A binder for this calponin-homology (CH) domain-containing protein faces a mixed chemical problem. The site's helices expose aromatic and aliphatic side chains among charged and amide groups, beside a loop with exposed backbone. Covering the greasy patches must not leave the polar groups without partners.

Target sequence: MIYTDWANHYLAKSGCPRLIKDLTQDIADGVLLAEIIQIIANEKVEDINSCPRSQSQMIENVDACLSFLEARGVNVQGLSSEEIWNGNLKTILGLFFNLSRYKQQQQQQQQYYQSLLELQQQVTHQATGAATTSHHKTQDMQSRSSIQ

The starting design, a 94-residue, three-helix minibinder: SLEEEFEEFMDELYYDALFIVDIMAEEGESKERLIEMAHEYMKVGIETFLDQLRERIEAEGDEEKLKVWYKLKKRSKKELKKLYKRIAKEIRAR

All structures and effects on binding here are computed estimates, and none has been checked by experiment. Each round makes replacements in the parent sequence, the best binder so far, which changes only when a variant comes out ahead.

Round 1. What does Phe9→Gln do in the binder's first helix?

Result: It comes out behind in the prediction. Phenylalanine lies against target Phe97 and Arg101, whereas glutamine only hydrogen-bonds to Arg101. That bond probably does not repay the lost ring contact.

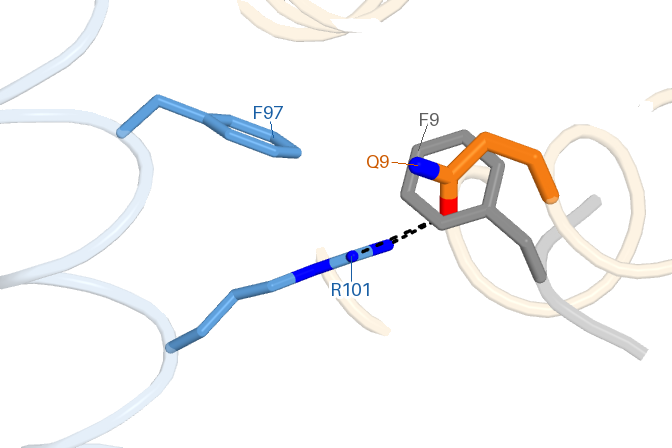
Phe9→Gln, with the old side chain gray, the new one orange, and target Phe97 and Arg101 blue. Dashes in these pictures mark polar contacts in a single prediction; the text goes by what most predictions agree on, which may be fewer bonds.

Round 2. How does Asp16→Ser/Phe19→Leu fare on the same helix?

Result: The pair falls far behind in the prediction. In the parent sequence, Asp16 forms a salt bridge with target Arg101 and a hydrogen bond to Gln104, while Phe19 rests on target Gln104 and Gln107. The variant cannot be placed reliably, and neither replacement can be blamed alone.

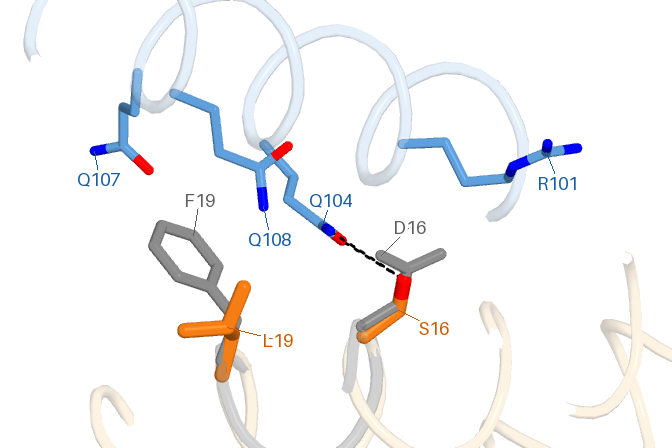
Asp16→Ser/Phe19→Leu with target Arg101, Gln104, Gln107 and Gln108.

Round 3. What about Phe19→Leu/Lys85→Arg?

Result: This also comes out far behind in the prediction, with no dependable binding arrangement. Binder Lys85, on the third helix, has no lasting target contact. Suspicion falls on the shared Leu19, whose branched shape may fit the target's glutamines poorly, though it is never tested alone.

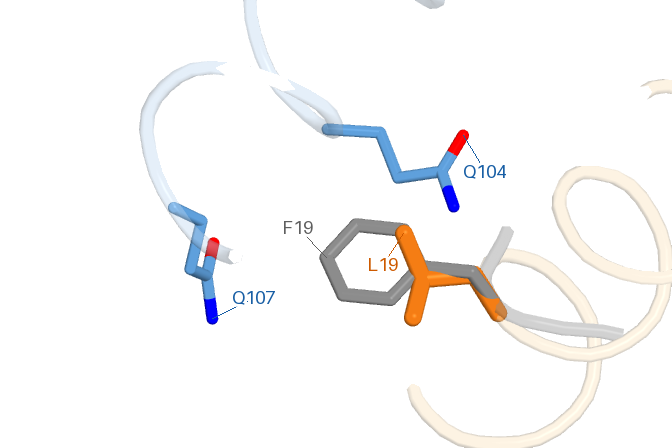
Phe19→Leu superposed beside target Gln104 and Gln107.

Round 4. What follows from Glu55→Gln in the second helix?

Result: The prediction puts it far behind. Glutamate hydrogen-bonds to the backbone of target Gly78; glutamine holds no steady contact, and the binder shifts. Losing touch with this loop may matter in this parent sequence.

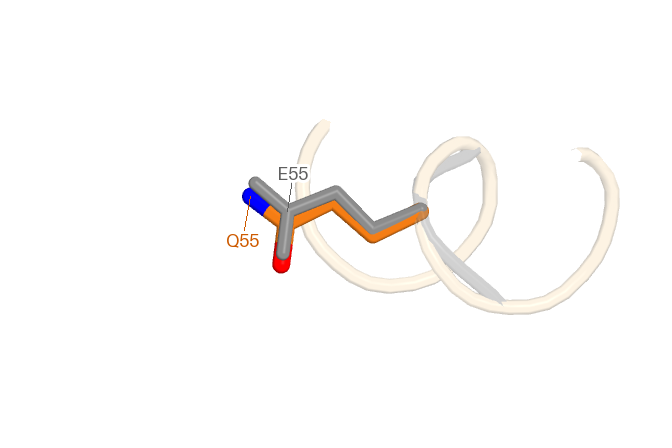
Glu55→Gln in superposition, with no target residue near enough to draw.

Round 5. How does Met24→Asn affect the first helix?

Result: It lands far behind in the prediction. Methionine spreads across target Asp5, Trp6 and His9, but asparagine only grazes Asp5, and the binder moves. A short polar side chain seems unable to cover this partly aromatic patch.

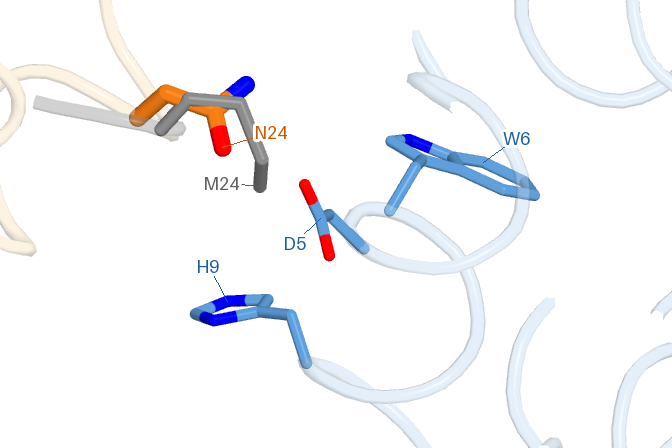
Met24→Asn with target Asp5, Trp6 and His9.

Round 6. What does Tyr70→Lys do in the third helix?

Result: It comes out far ahead in the prediction and joins the parent sequence. Neither side chain keeps contact with the target. Elsewhere, binder Gln52 gains a hydrogen bond to target Asn98, but the contacts do not explain so large a gain.

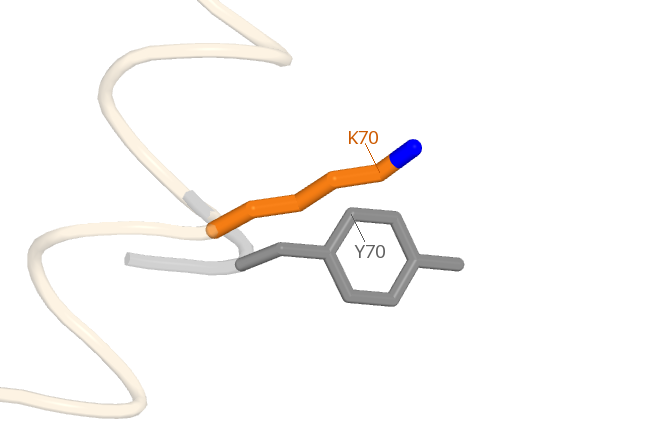
Tyr70→Lys, with no target residue in drawing range.

Round 7. How does Glu55→Phe/Arg56→Asn fare in the second helix?

Result: It comes out about level in the prediction. Glu55 touches target Gln77 and bonds to the Gly78 backbone, while phenylalanine lies against Gly78. Either residue at binder position 56 only brushes target Gln77. Packing may substitute for the hydrogen bond, so the charge at 55 appears dispensable here.

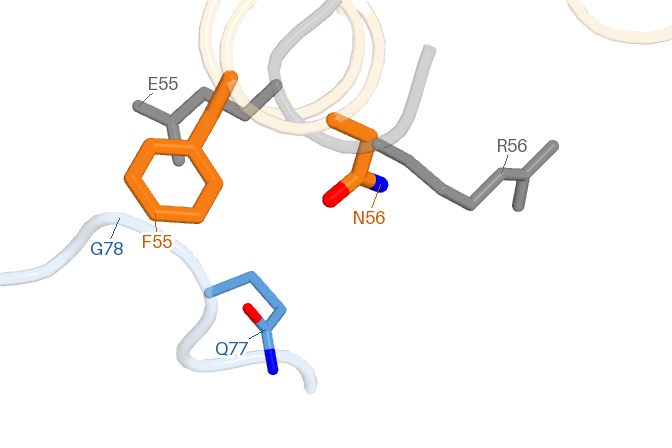
Glu55→Phe/Arg56→Asn with target Gln77 and Gly78.

Round 8. What comes of Ala93→Ser, late in the third helix?

Result: The prediction is essentially unchanged. Neither residue engages the target steadily, and a new contact between binder Glu40 and target Met1 brings no evident benefit.

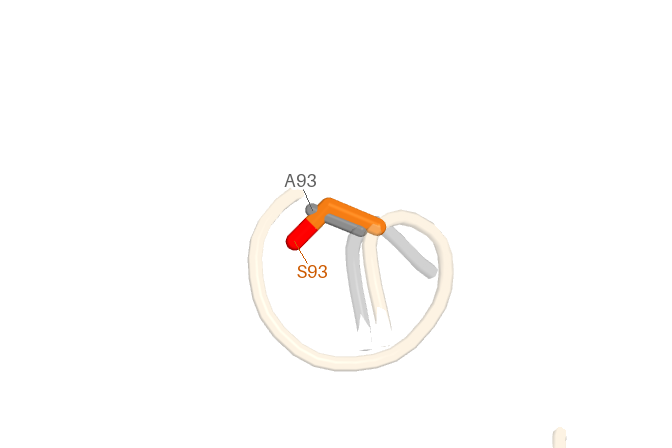
Ala93→Ser, with no target residue close enough to show.

Round 9. What happens with Asp16→Ser/Tyr41→His, spanning the first two helices?

Result: The pair comes out ahead in the prediction, and both replacements are carried forward. Serine gives up the salt bridge to target Arg101 and only skims Phe97, Arg101 and Gln104. Tyr41 contacts target Ile2, Tyr3 and Phe97 and bonds to Ser100; the smaller histidine keeps Phe97 and hydrogen-bonds to Tyr3. Binder Phe19 and Ile23 gain packing against target Lys103 and Trp6, respectively, while some second-helix contacts disappear, including the bond to target Asn98. Smaller side chains may let the first helix settle closer, but the credit cannot be divided.

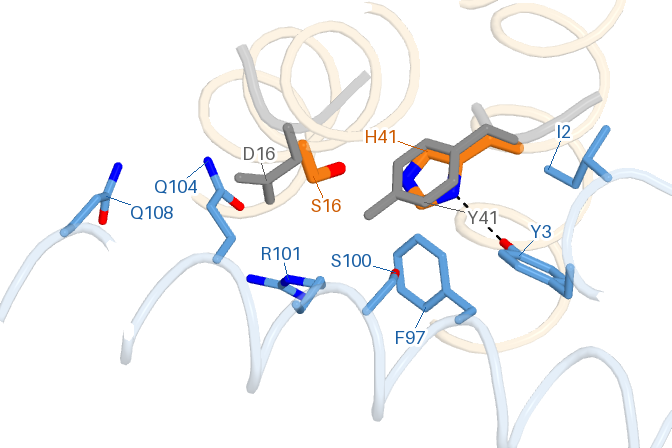
Asp16→Ser/Tyr41→His with target Ile2, Tyr3, Phe97, Ser100, Arg101 and Gln104.

Round 10. What does Arg94→Lys do at the binder's tail?

Result: It finishes roughly even in the prediction. The charge is conserved, and neither residue holds on to the target, although binder Ile23 picks up target Tyr10.

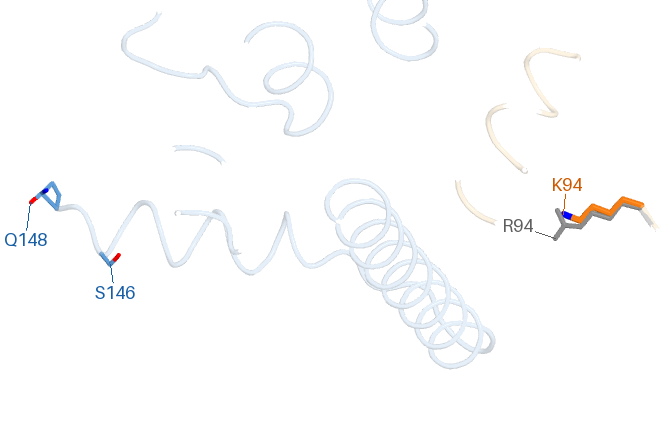
Arg94→Lys with target Ser146 and Gln148.

Round 11. How does Ile20→Phe/His41→Tyr compare?

Result: The prediction places it about level. On the first helix, phenylalanine extends isoleucine's contact with target Trp6 to Ile2 and Tyr3. Tyrosine trades histidine's bond to target Tyr3 for its earlier packing and Ser100 bond. More aromatic contact yields no net predicted gain.

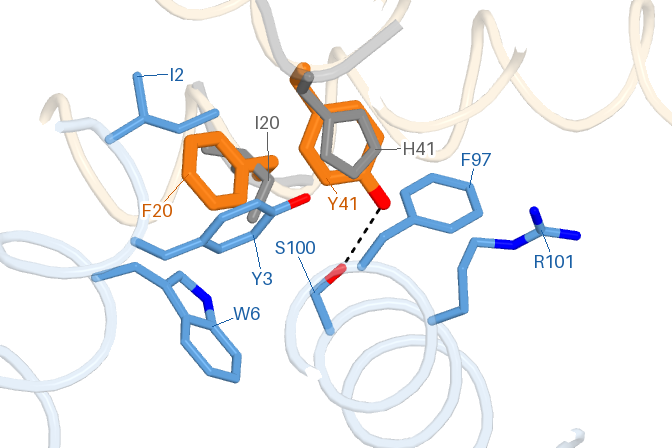
Ile20→Phe/His41→Tyr with target Ile2, Tyr3, Trp6, Phe97 and Ser100.

Round 12. What is the effect of Glu26→Ala/Val44→Thr?

Result: The variant comes out far behind in the prediction. Glu26, on the first helix, only grazes target His9, and alanine makes no lasting contact. Val44, on the second, sits against target Leu93, whereas threonine meets Met1 in a different binding arrangement. A hydroxyl on a greasy patch is the likelier cause, though the pair cannot establish that.

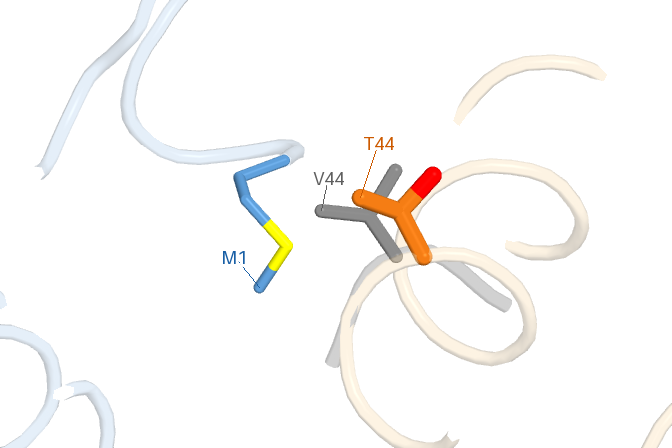
Val44→Thr superposed beside target Met1.

Round 13. How does Phe9→Glu fare?

Result: It roughly ties with the parent sequence in the prediction. Packing against target Phe97 and Arg101 gives way to a salt bridge with Arg101, and binder Val44 now reaches target Phe97. Charge pairing may compensate where neutral glutamine does not, although the parent sequence has changed since round 1.

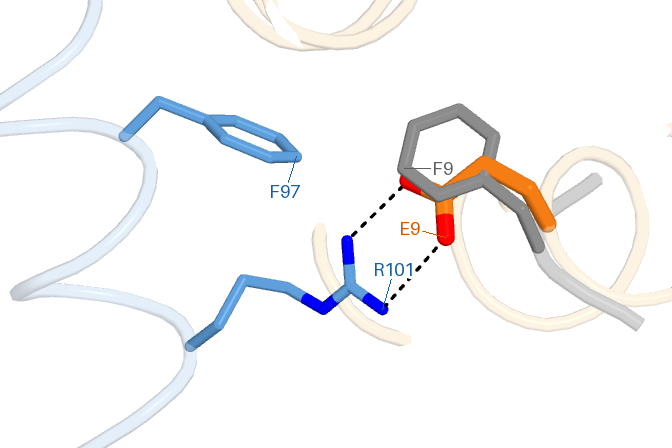
Phe9→Glu with target Phe97 and Arg101.

Round 14. What does Phe19→Glu do?

Result: Little changes in its predicted standing. The ring lies along target Lys103, Gln104 and Gln107; glutamate keeps Gln104 and hydrogen-bonds to Gln108. This polar stretch apparently accepts a flat ring or a hydrogen-bonding partner, and leucine is neither.

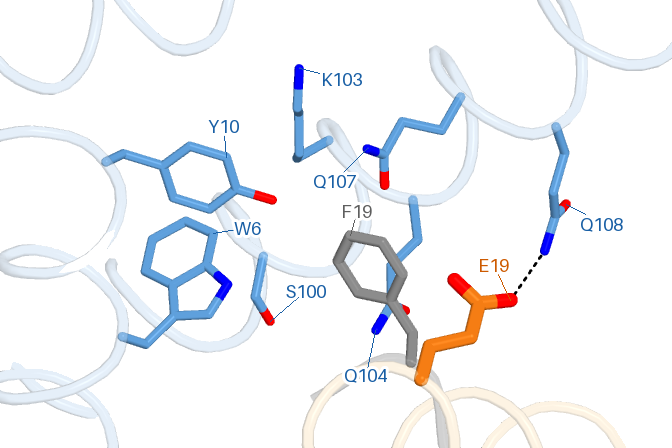
Phe19→Glu with target Lys103, Gln104, Gln107 and Gln108.

Round 15. What follows from Ile23→Leu in the first helix?

Result: It comes out about even in the prediction. Contact moves from target Trp6 and His9 to His9 and Tyr10, suggesting that either aliphatic shape suits these rings.

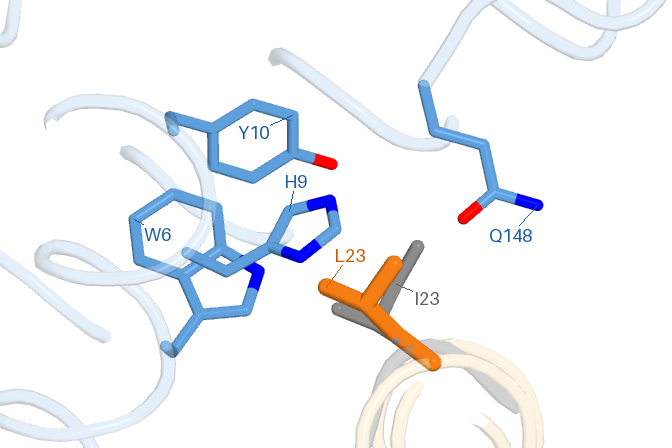
Ile23→Leu with target Trp6, His9 and Tyr10.

Round 16. How does His41→Met/Gln52→Tyr affect the second helix?

Result: It drops far behind in the prediction, with no trustworthy placement on the target. His41 bonds to target Tyr3 and touches Phe97, while Gln52 hydrogen-bonds to target Asn75 and the backbone of Asn75 and Gln77. Methionine lacks histidine's polar ring, and tyrosine probably cannot mimic the amide, so either could be responsible.

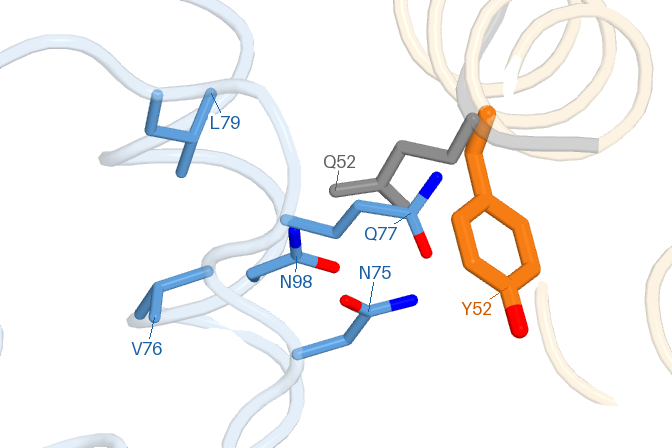
Gln52→Tyr superposed beside target Asn75, Val76, Gln77, Leu79 and Asn98.

Round 17. What happens with Val44→Glu?

Result: It comes out far behind in the prediction. Valine's contact with target Leu93 is lost, and glutamate bonds to the backbone of target Met1 as the binder docks differently. Together with round 12, this suggests that position 44 needs a nonpolar side chain.

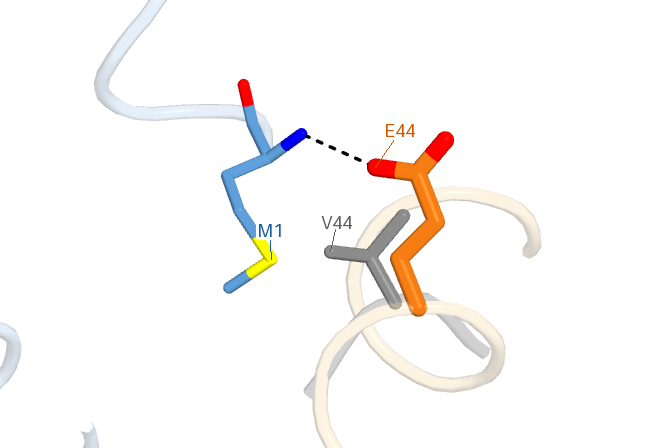
Val44→Glu superposed beside target Met1.

The best design comes from round 9, carries Asp16→Ser/Tyr41→His/Tyr70→Lys, and comes out far ahead of the start in the prediction, with a confidently modelled interface.

Its sequence: SLEEEFEEFMDELYYSALFIVDIMAEEGESKERLIEMAHEHMKVGIETFLDQLRERIEAEGDEEKLKVWKKLKKRSKKELKKLYKRIAKEIRAR

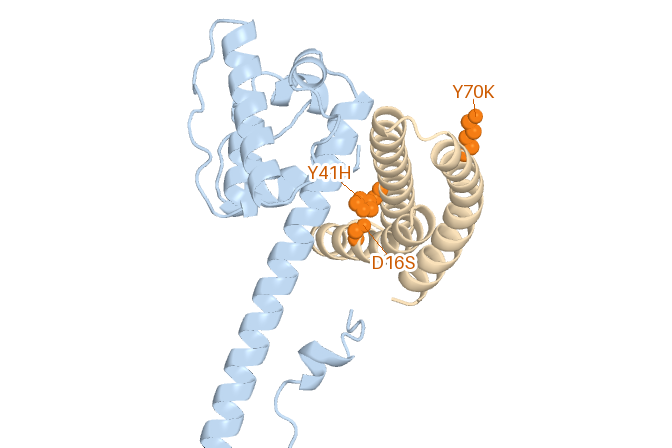
The final complex, with the target pale blue, the binder pale orange, and Asp16→Ser/Tyr41→His/Tyr70→Lys as orange spheres.

The predictions favor a binder whose first two helices lay nonpolar side chains over the target's greasy patches: Ile20, Ile23 and Met24 around target Trp6, Phe9 and Leu13 on target Phe97, and Val44 on target Leu93. Polar partners border these, with binder Glu12 and Asp51 pairing with target Arg101 and Lys90, and the binder's Gln52 amide holding the target loop at Asn75 and Gln77. The predictions also favor binder Ser16 and His41 together, and Lys70 away from the interface.

Binder positions 9 and 19 tolerate glutamate, which finds a polar partner, and position 23 tolerates leucine. The modelling argues against polar residues at 44, asparagine at 24 and, at least in the starting design, glutamine at 9 or 55. Leu19 and the Met41/Tyr52 combination also look unfavorable, though only on the evidence of paired replacements.